Client: How does this 78-residue minibinder sit on its target, a STAS domain-containing protein from Streptomyces?

The target sequence, possibly one domain of the protein, is: MDSVEQPIVLELGDRITPADVPLLCARLRRHTAADDGTGREVVCDAGRLAVADLTAVNAVARLRLTARRLGRELRLVNAGPELLALLALVGLDDGDPGWPAPVSPRS

The starting design is: PSELEEDYEYNSGLFQDRLDIGESKIKEAEELLESGKGSGETERYLRTLQRKYAIAQKIADYVLEQLEKEIEEEKAAQ

Here is the predicted structure of the unmutated complex.
Amino acid sequence: MDSVEQPIVLELGDRITPADVPLLCARLRRHTAADDGTGREVVCDAGRLAVADLTAVNAVARLRLTARRLGRELRLVNAGPELLALLALVGLDDGDPGWPAPVSPRS
Amino acid sequence: PSELEEDYEYNSGLFQDRLDIGESKIKEAEELLESGKGSGETERYLRTLQRKYAIAQKIADYVLEQLEKEIEEEKAAQ
Repeated sequence: MDSVEQPIVLELGDRITPADVPLLCARLRRHTAADDGTGREVVCDAGRLAVADLTAVNAVARLRLTARRLGRELRLVNAGPELLALLALVGLDDGDPGWPAPVSPRS
Repeated sequence: PSELEEDYEYNSGLFQDRLDIGESKIKEAEELLESGKGSGETERYLRTLQRKYAIAQKIADYVLEQLEKEIEEEKAAQ
């Protein structure tokens, strides 16, 4: 084994400005260009994120699109419940059940 | 079409699909209340859905607006 399928890790930091978003996307593109399409997953680490605001949601949305266009899966890790809830409303989380239900969630 | 324009179209479709689901759930709760089959729990559920729908719309509008701005910046840089 020459590669352990190391993920491409993008750390969101404690705060995200609108200008940060295109820079994160550009970094992902550079990583995948060097990777030559090996299919490494992208891990978006939100563990240091202090505030779940629209800019943070936009960053995740943009990174998902960039990864998708490059043929990669994006996995969000360490996100707080507030950010996850916002993402679920618009289909940007892994699970897709974004709207509250009066009964048990679908599996 | 640029990559950003393709991203815009993809996000727009994704967001609209989710908003349609939310709207359907809102209509179901409204019908229960109108038919007299609802309760106080139904009313709280409806208010929660409406609040979350409004938030989802704000998210969708913001994300698409940011993409529009970047598309315009990209065109201006050419």

Consultant: All the structures and binding outcomes here are computational estimates, and none has been measured. The binder lays two helices against the target. On the first, E3 and D7 meet target R69, Y10 lies against target L65 and R68, and L14, F15 and R18 cover the target's V90 to L92 stretch. On the second, I59 rests on target L54, L86 and V90, Y62 hydrogen bonds to target T55, and Y45 reaches the loop around target P100. Both helices contact target W99.

Client: Is the mutant Y10->A + Q66->L good or bad for binding?

Consultant: Bad, by prediction, so the starting design stays. On the first helix, alanine still touches target L65 but loses tyrosine's contact with R68, and binder E3 loses its backbone hydrogen bond to target R69. On the second, leucine keeps target N58 and adds P18. Losing the ring may outweigh that gain, though the replacements are not separated.

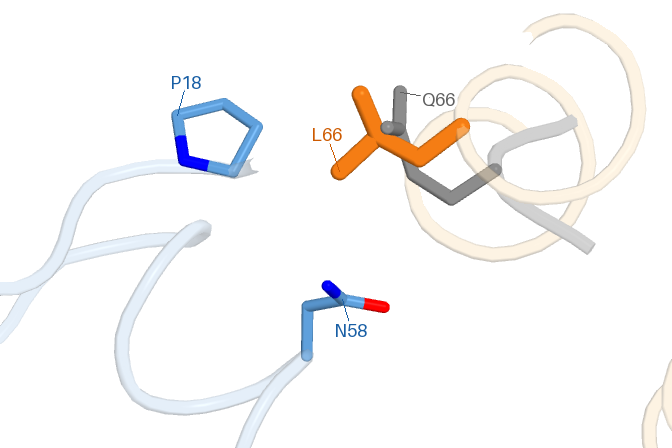
Q66->L near target P18 and N58, with the old side chain gray, the new one orange and target residues blue. Throughout, dashed lines are the polar contacts of just the one model drawn; the text counts only contacts that most of the models share.

Client: How does K37->R + K58->E look for binding?

Consultant: Promising: predicted binding improves, making this the best design so far, with both replacements carried forward. Neither lysine has a steady target contact. Arginine in the binder's loop only grazes target P105, while glutamate on the second helix settles against target L54. That contact, or less positive charge near an arginine-rich target, may help, but neither replacement can take the credit alone.

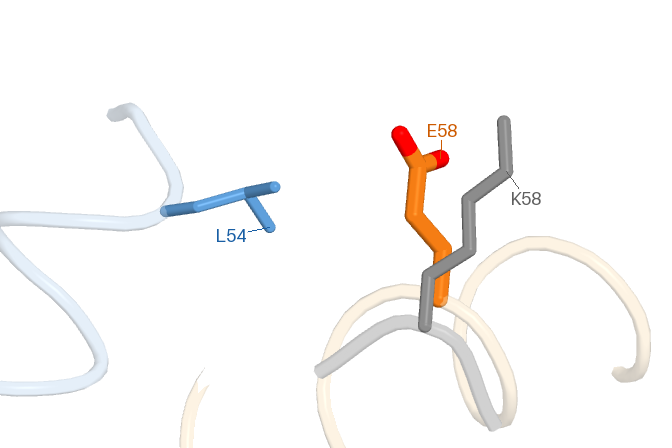
K58->E beside target L54.

Client: If the binder carries Y10->E, does its binding get stronger?

Consultant: No, it is predicted to weaken, so tyrosine stays. Glutamate forms salt bridges with target R68 and R69, but gives up the ring's packing against L65 and R68. Binder E3 also loses its hold on target R69. This site seems to value a broad packing surface above extra charge pairs, which compete with water when exposed.

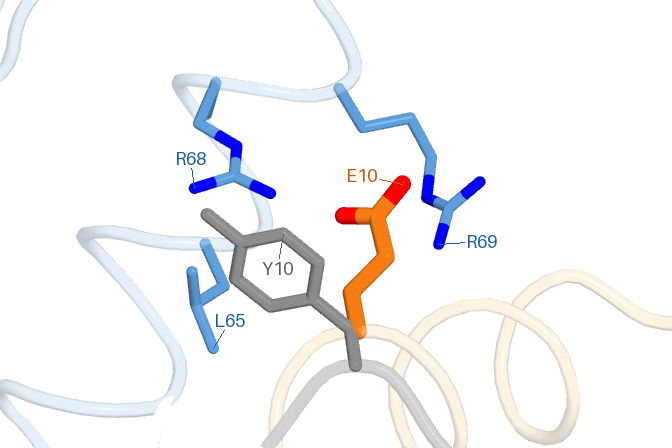
Y10->E with target L65, R68 and R69.

Client: What does R18->Y do to recognition of the target?

Consultant: Predicted recognition suffers greatly, and the mutant is dropped. In the best design so far, this first-helix arginine hydrogen bonds to the backbone of target A88 and forms a salt bridge with D93. Tyrosine still lies against target V90 and G91, but loses both links and a backbone hydrogen bond to W99. A rigid ring probably fits this stretch poorly.

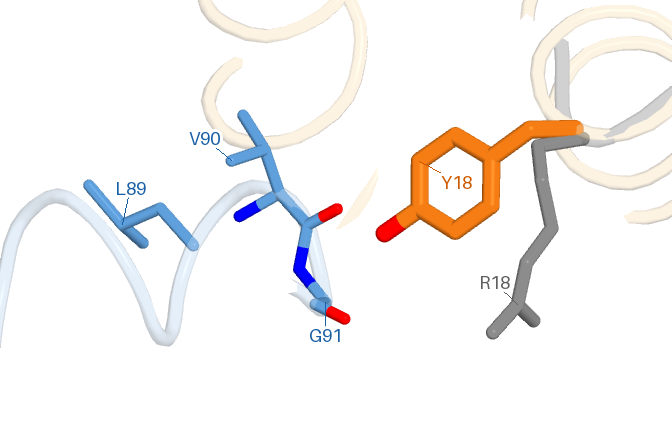
R18->Y near target L89, V90 and G91, with the old binder laid onto the new pose.

Client: Does I21->R reduce the binder's hold on the target?

Consultant: Yes, the modelled hold is reduced, so isoleucine stays. From the first helix it rests against target W99, which arginine hardly reaches, and binder R18 loses its hydrogen bond to target A88. The tryptophan likely prefers a compact hydrophobic neighbour here.

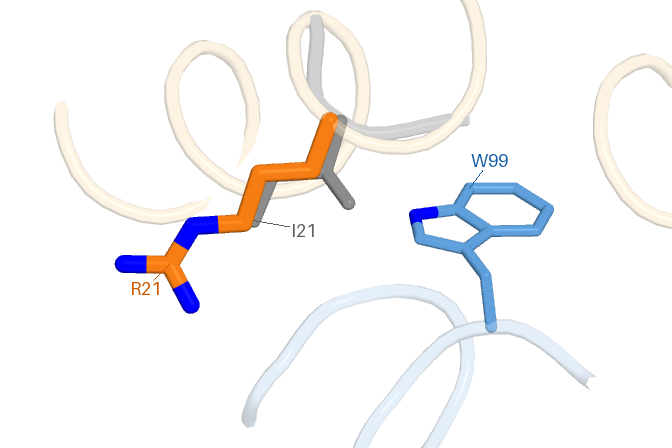
I21->R beside target W99.

Client: Would R18->L + K52->M bind any differently from the best design so far?

Consultant: Yes, far more weakly in the prediction, and neither is kept. Methionine on the second helix preserves lysine's contacts with target L89, W99 and P100. Leucine keeps target V90 and the backbone bond to W99, but loses A88, G91 and D93. That points toward position 18, where leucine has no polar tip, although the pair leaves the cause uncertain.

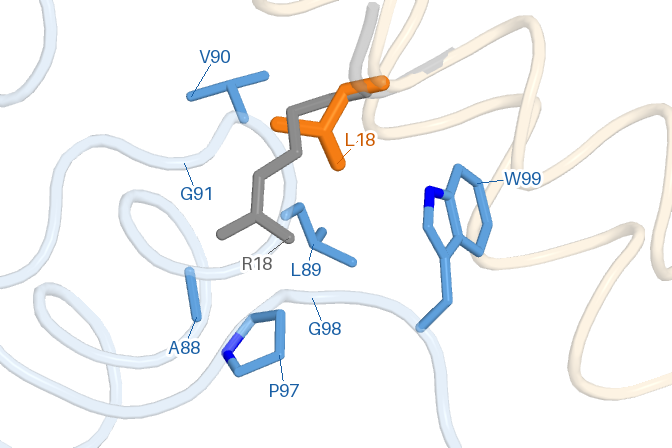
R18->L with target A88 to G91 and P97 to W99.

Client: Good or bad for binding: E6->H + I59->W?

Consultant: Very bad, as computed, and the pair is discarded. Beforehand, E6 on the first helix pairs with target R69, and I59 nestles among target L54, V57, L86 and V90. The mutant cannot be placed reliably on the target, so its contacts are unknown. Tryptophan may be too bulky for that patch, and histidine lacks glutamate's negative charge.

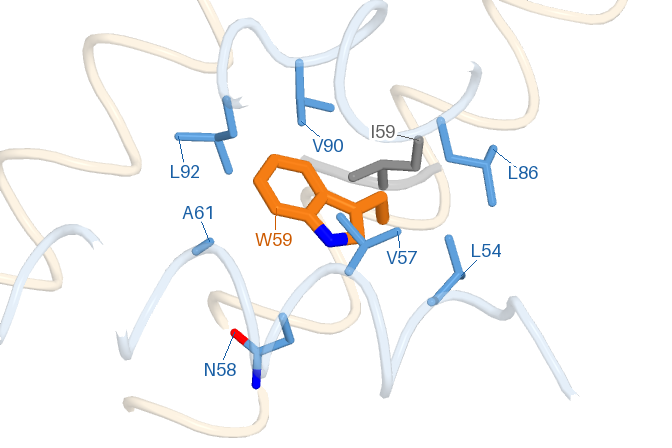
I59->W among target L54, V57, N58, A61, L86, V90 and L92.

Client: How does R18->Q look?

Consultant: Promising: binding is predicted to improve, and it joins K37->R + K58->E in the best design so far. Glutamine gives up the salt bridge with target D93 but keeps the hydrogen bonds to A88 and W99. It adds one to the backbone of target P97, plus packing against L89 and W99. Its shorter, flexible amide seems to suit this exposed backbone in a way that tyrosine and leucine cannot.

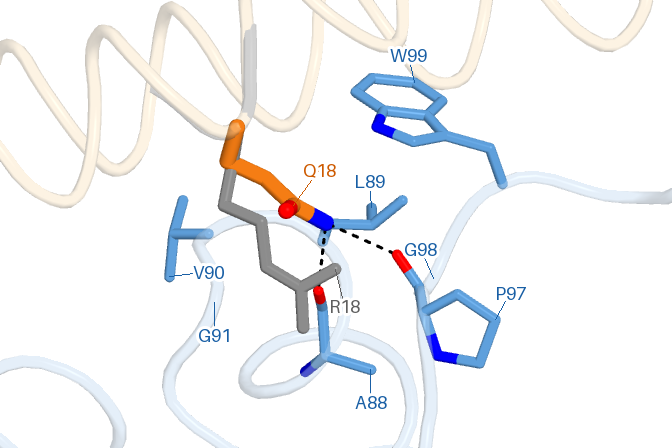
R18->Q with target A88 to G91 and P97 to W99.

Client: Would binding get stronger with E68->D?

Consultant: No, it is expected to stay about the same, so the replacement is not adopted. Neither acid at this second-helix position makes steady contact with the target, which probably explains why shortening it matters little.

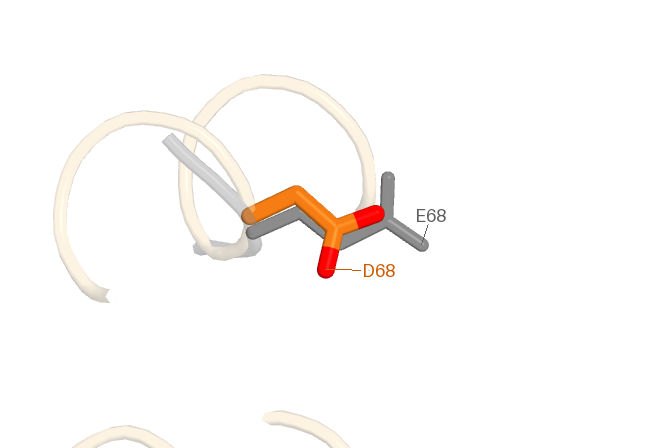
E68->D, with no target residue close enough to draw.

Client: How does Y45->N + A60->L affect recognition?

Consultant: Predicted recognition is essentially the same, and neither second-helix replacement is kept. Tyrosine hydrogen bonds to the backbone of target P100 and lies along P100 to P102; asparagine bonds to A101 instead and still touches P102. Alanine only brushes target V90, and leucine finds no steady partner. Binder Q18 loses its bonds to target A88 and P97 but gains one to W99, while binder D7 gains a salt bridge with target R62, so the changes may offset each other.

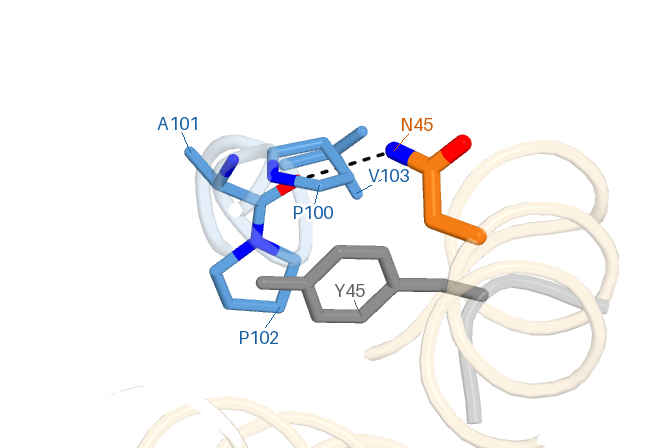
Y45->N beside target P100, A101, P102 and V103.

Client: Does G13->P + E73->A loosen the binder's hold?

Consultant: Yes, the predicted hold is reduced, so both are left behind. Neither position, on the first and second helix respectively, steadily touches the target before or after, so direct contacts do not explain it. Proline may distort the first helix, which would fit binder Q18 losing its hydrogen bonds to target A88 and P97.

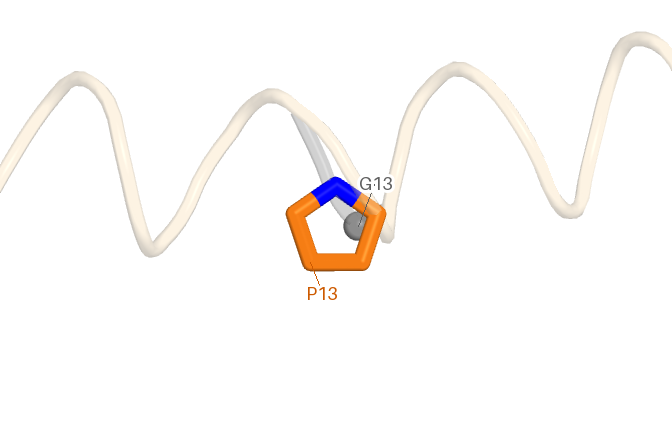
G13->P, with no target residue near enough to show.

Client: Would E9->A + D17->E leave the binder binding any differently?

Consultant: No, essentially no differently in the prediction, and the best design so far stands. Both positions are on the first helix, and neither the old nor the new side chains have a steady target partner.

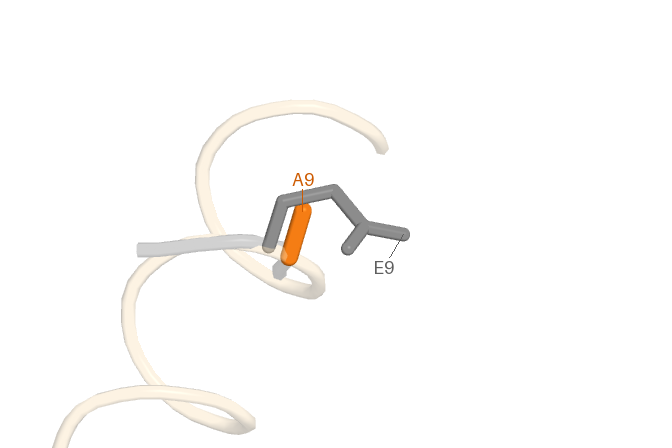
E9->A, with no target residue within drawing distance.

Client: Is F15->I good or bad for binding?

Consultant: Bad, with a large predicted loss, so phenylalanine stays. Its ring lies against target V90 and L92, whereas isoleucine only skims V90. The neighbouring binder L14 loses target L92 too. Being hydrophobic is apparently not enough here: the side chain also needs the ring's reach and shape.

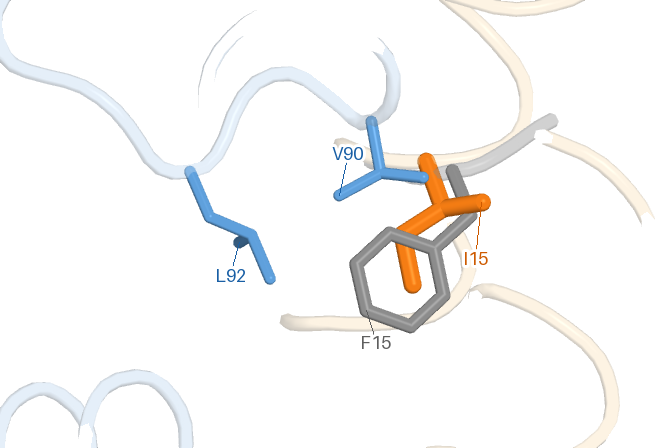
F15->I beside target V90 and L92.

Client: And how does L14->G + F15->Y look?

Consultant: Very poor; computed binding deteriorates sharply, and the mutant is set aside. Both positions lose target L92, with glycine scarcely reaching V90 and tyrosine still resting on it. Binder Q18 also loses its bonds to target A88 and P97. Glycine removes a side chain and can loosen a helix, while tyrosine brings a hydroxyl to a nonpolar patch, so either could contribute.

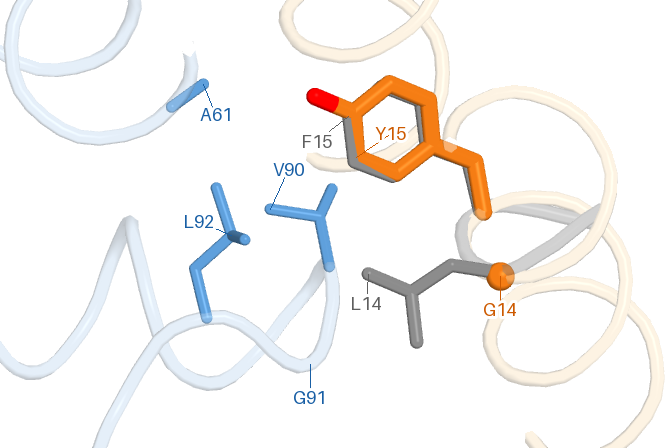
L14->G + F15->Y with target A61, V90, G91 and L92.

Client: If the binder carries I59->K + V63->Q, does it bind more strongly?

Consultant: No, binding is predicted to weaken greatly, and neither replacement is retained. On the second helix, I59 normally covers the hydrophobic patch around target L54 and L86, and V63 touches target N58. No dependable bound arrangement emerges for the mutant. Burying lysine's charge in that patch is a plausible cost, though glutamine may share the blame.

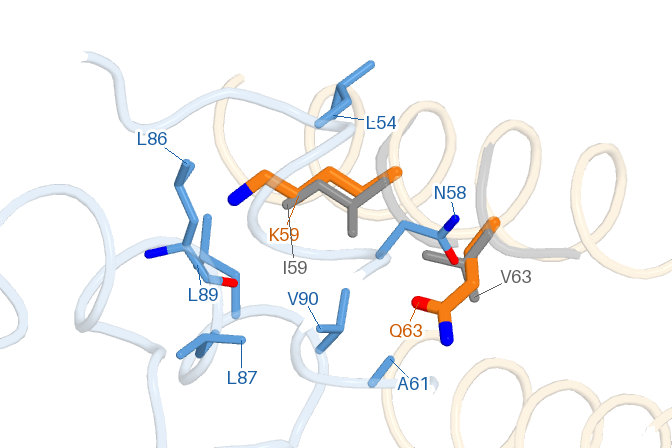
I59->K + V63->Q laid onto the earlier design's pose, near target residues including L54, N58, L86 and V90.

Client: What is the effect of E3->A + E6->R on recognition?

Consultant: Modelled recognition suffers, so both glutamates stay. They sit early in the first helix, each forming a salt bridge with target R69. Alanine makes only glancing contact there, and the new arginine puts one positive charge beside another. Lost attraction and added repulsion are likely causes, and binder Q18 again loses its bonds to target A88 and P97.

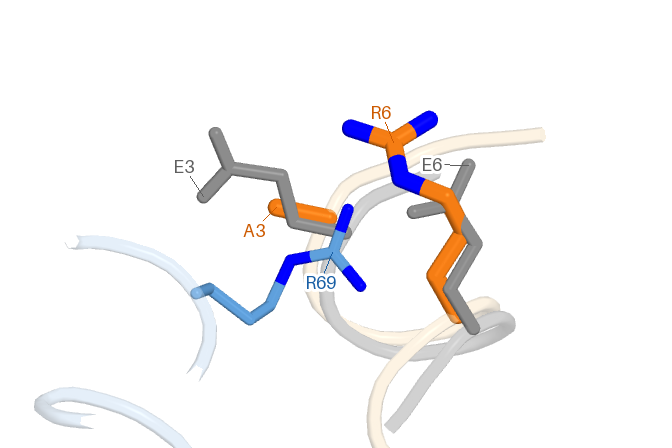
E3->A + E6->R beside target R69.

Client: Does Y62->R reduce the hold on the target?

Consultant: Yes, the expected hold is greatly reduced, and tyrosine remains. From the second helix it lies against target L54 and N58 and hydrogen bonds to T55; arginine keeps only L54. A ring tipped with a hydroxyl seems well matched to this partly nonpolar, partly polar surface.

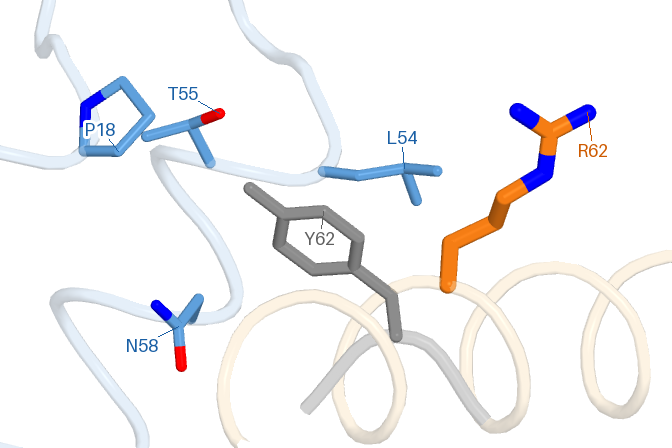
Y62->R with target P18, L54, T55 and N58.

Client: Would E3->Y bind any differently from the best design so far?

Consultant: Yes, more weakly by prediction, so it is not taken up. Tyrosine still leans on target R69 but loses glutamate's salt bridge and backbone hydrogen bond to it, and binder F15 loses target L92. Packing alone apparently cannot stand in for the acid here.

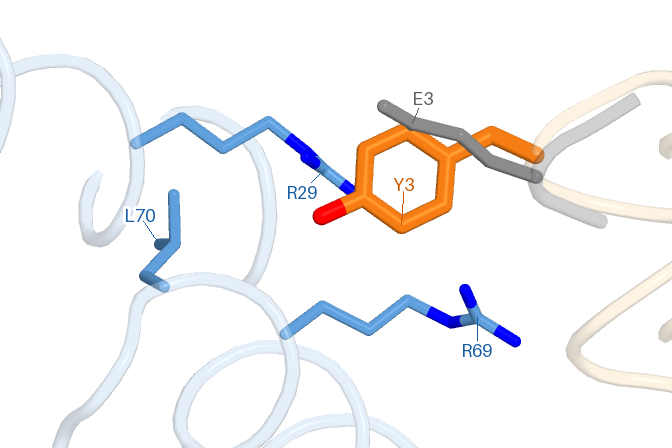
E3->Y near target R29, R69 and L70.

Client: Which design comes out best overall?

Consultant: The one carrying R18->Q + K37->R + K58->E. It is predicted to bind far better than the starting design, and its interface is modelled with confidence.

Its sequence is: PSELEEDYEYNSGLFQDQLDIGESKIKEAEELLESGRGSGETERYLRTLQRKYAIAQEIADYVLEQLEKEIEEEKAAQ

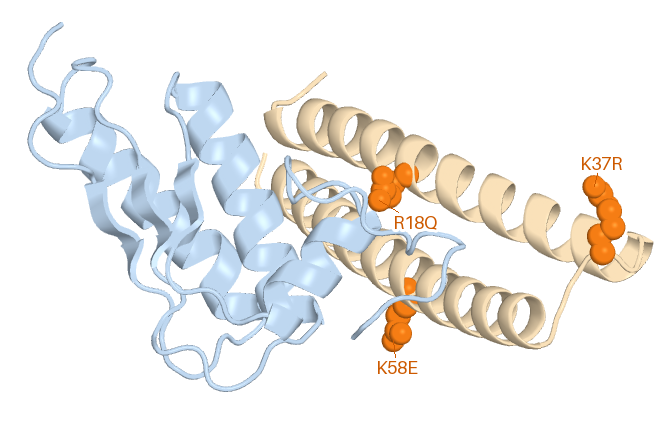
The whole final complex, with the target pale blue, the binder pale orange and side chains that differ from the start as orange spheres.

Client: What does this target want from a binder?

Consultant: The predictions favor a closely fitted hydrophobic centre: binder F15, with L14 beside it, at target V90 and L92, binder I21 against target W99, and binder I59 among target L54, V57, L86 and V90. The evidence for positions 14 and 59 comes only from paired replacements. At binder position 18, they favor glutamine, which both packs and hydrogen bonds to the target's backbone.

Around that centre, they favor tyrosine at binder positions 10 and 62, and acids at 3 and 6 facing target R69. Binder R37 and E58 are supported only as a pair, while the replacements at 9, 17 and 68, away from the contact surface, make little predicted difference.

They argue against a charge at binder position 21 or 59, extra bulk at 59, tyrosine or probably leucine at 18, removing the ring at 10, 15 or 62, and a positive charge beside target R69. Proline or glycine introduced into the first helix also looks risky, though each appears only alongside another replacement.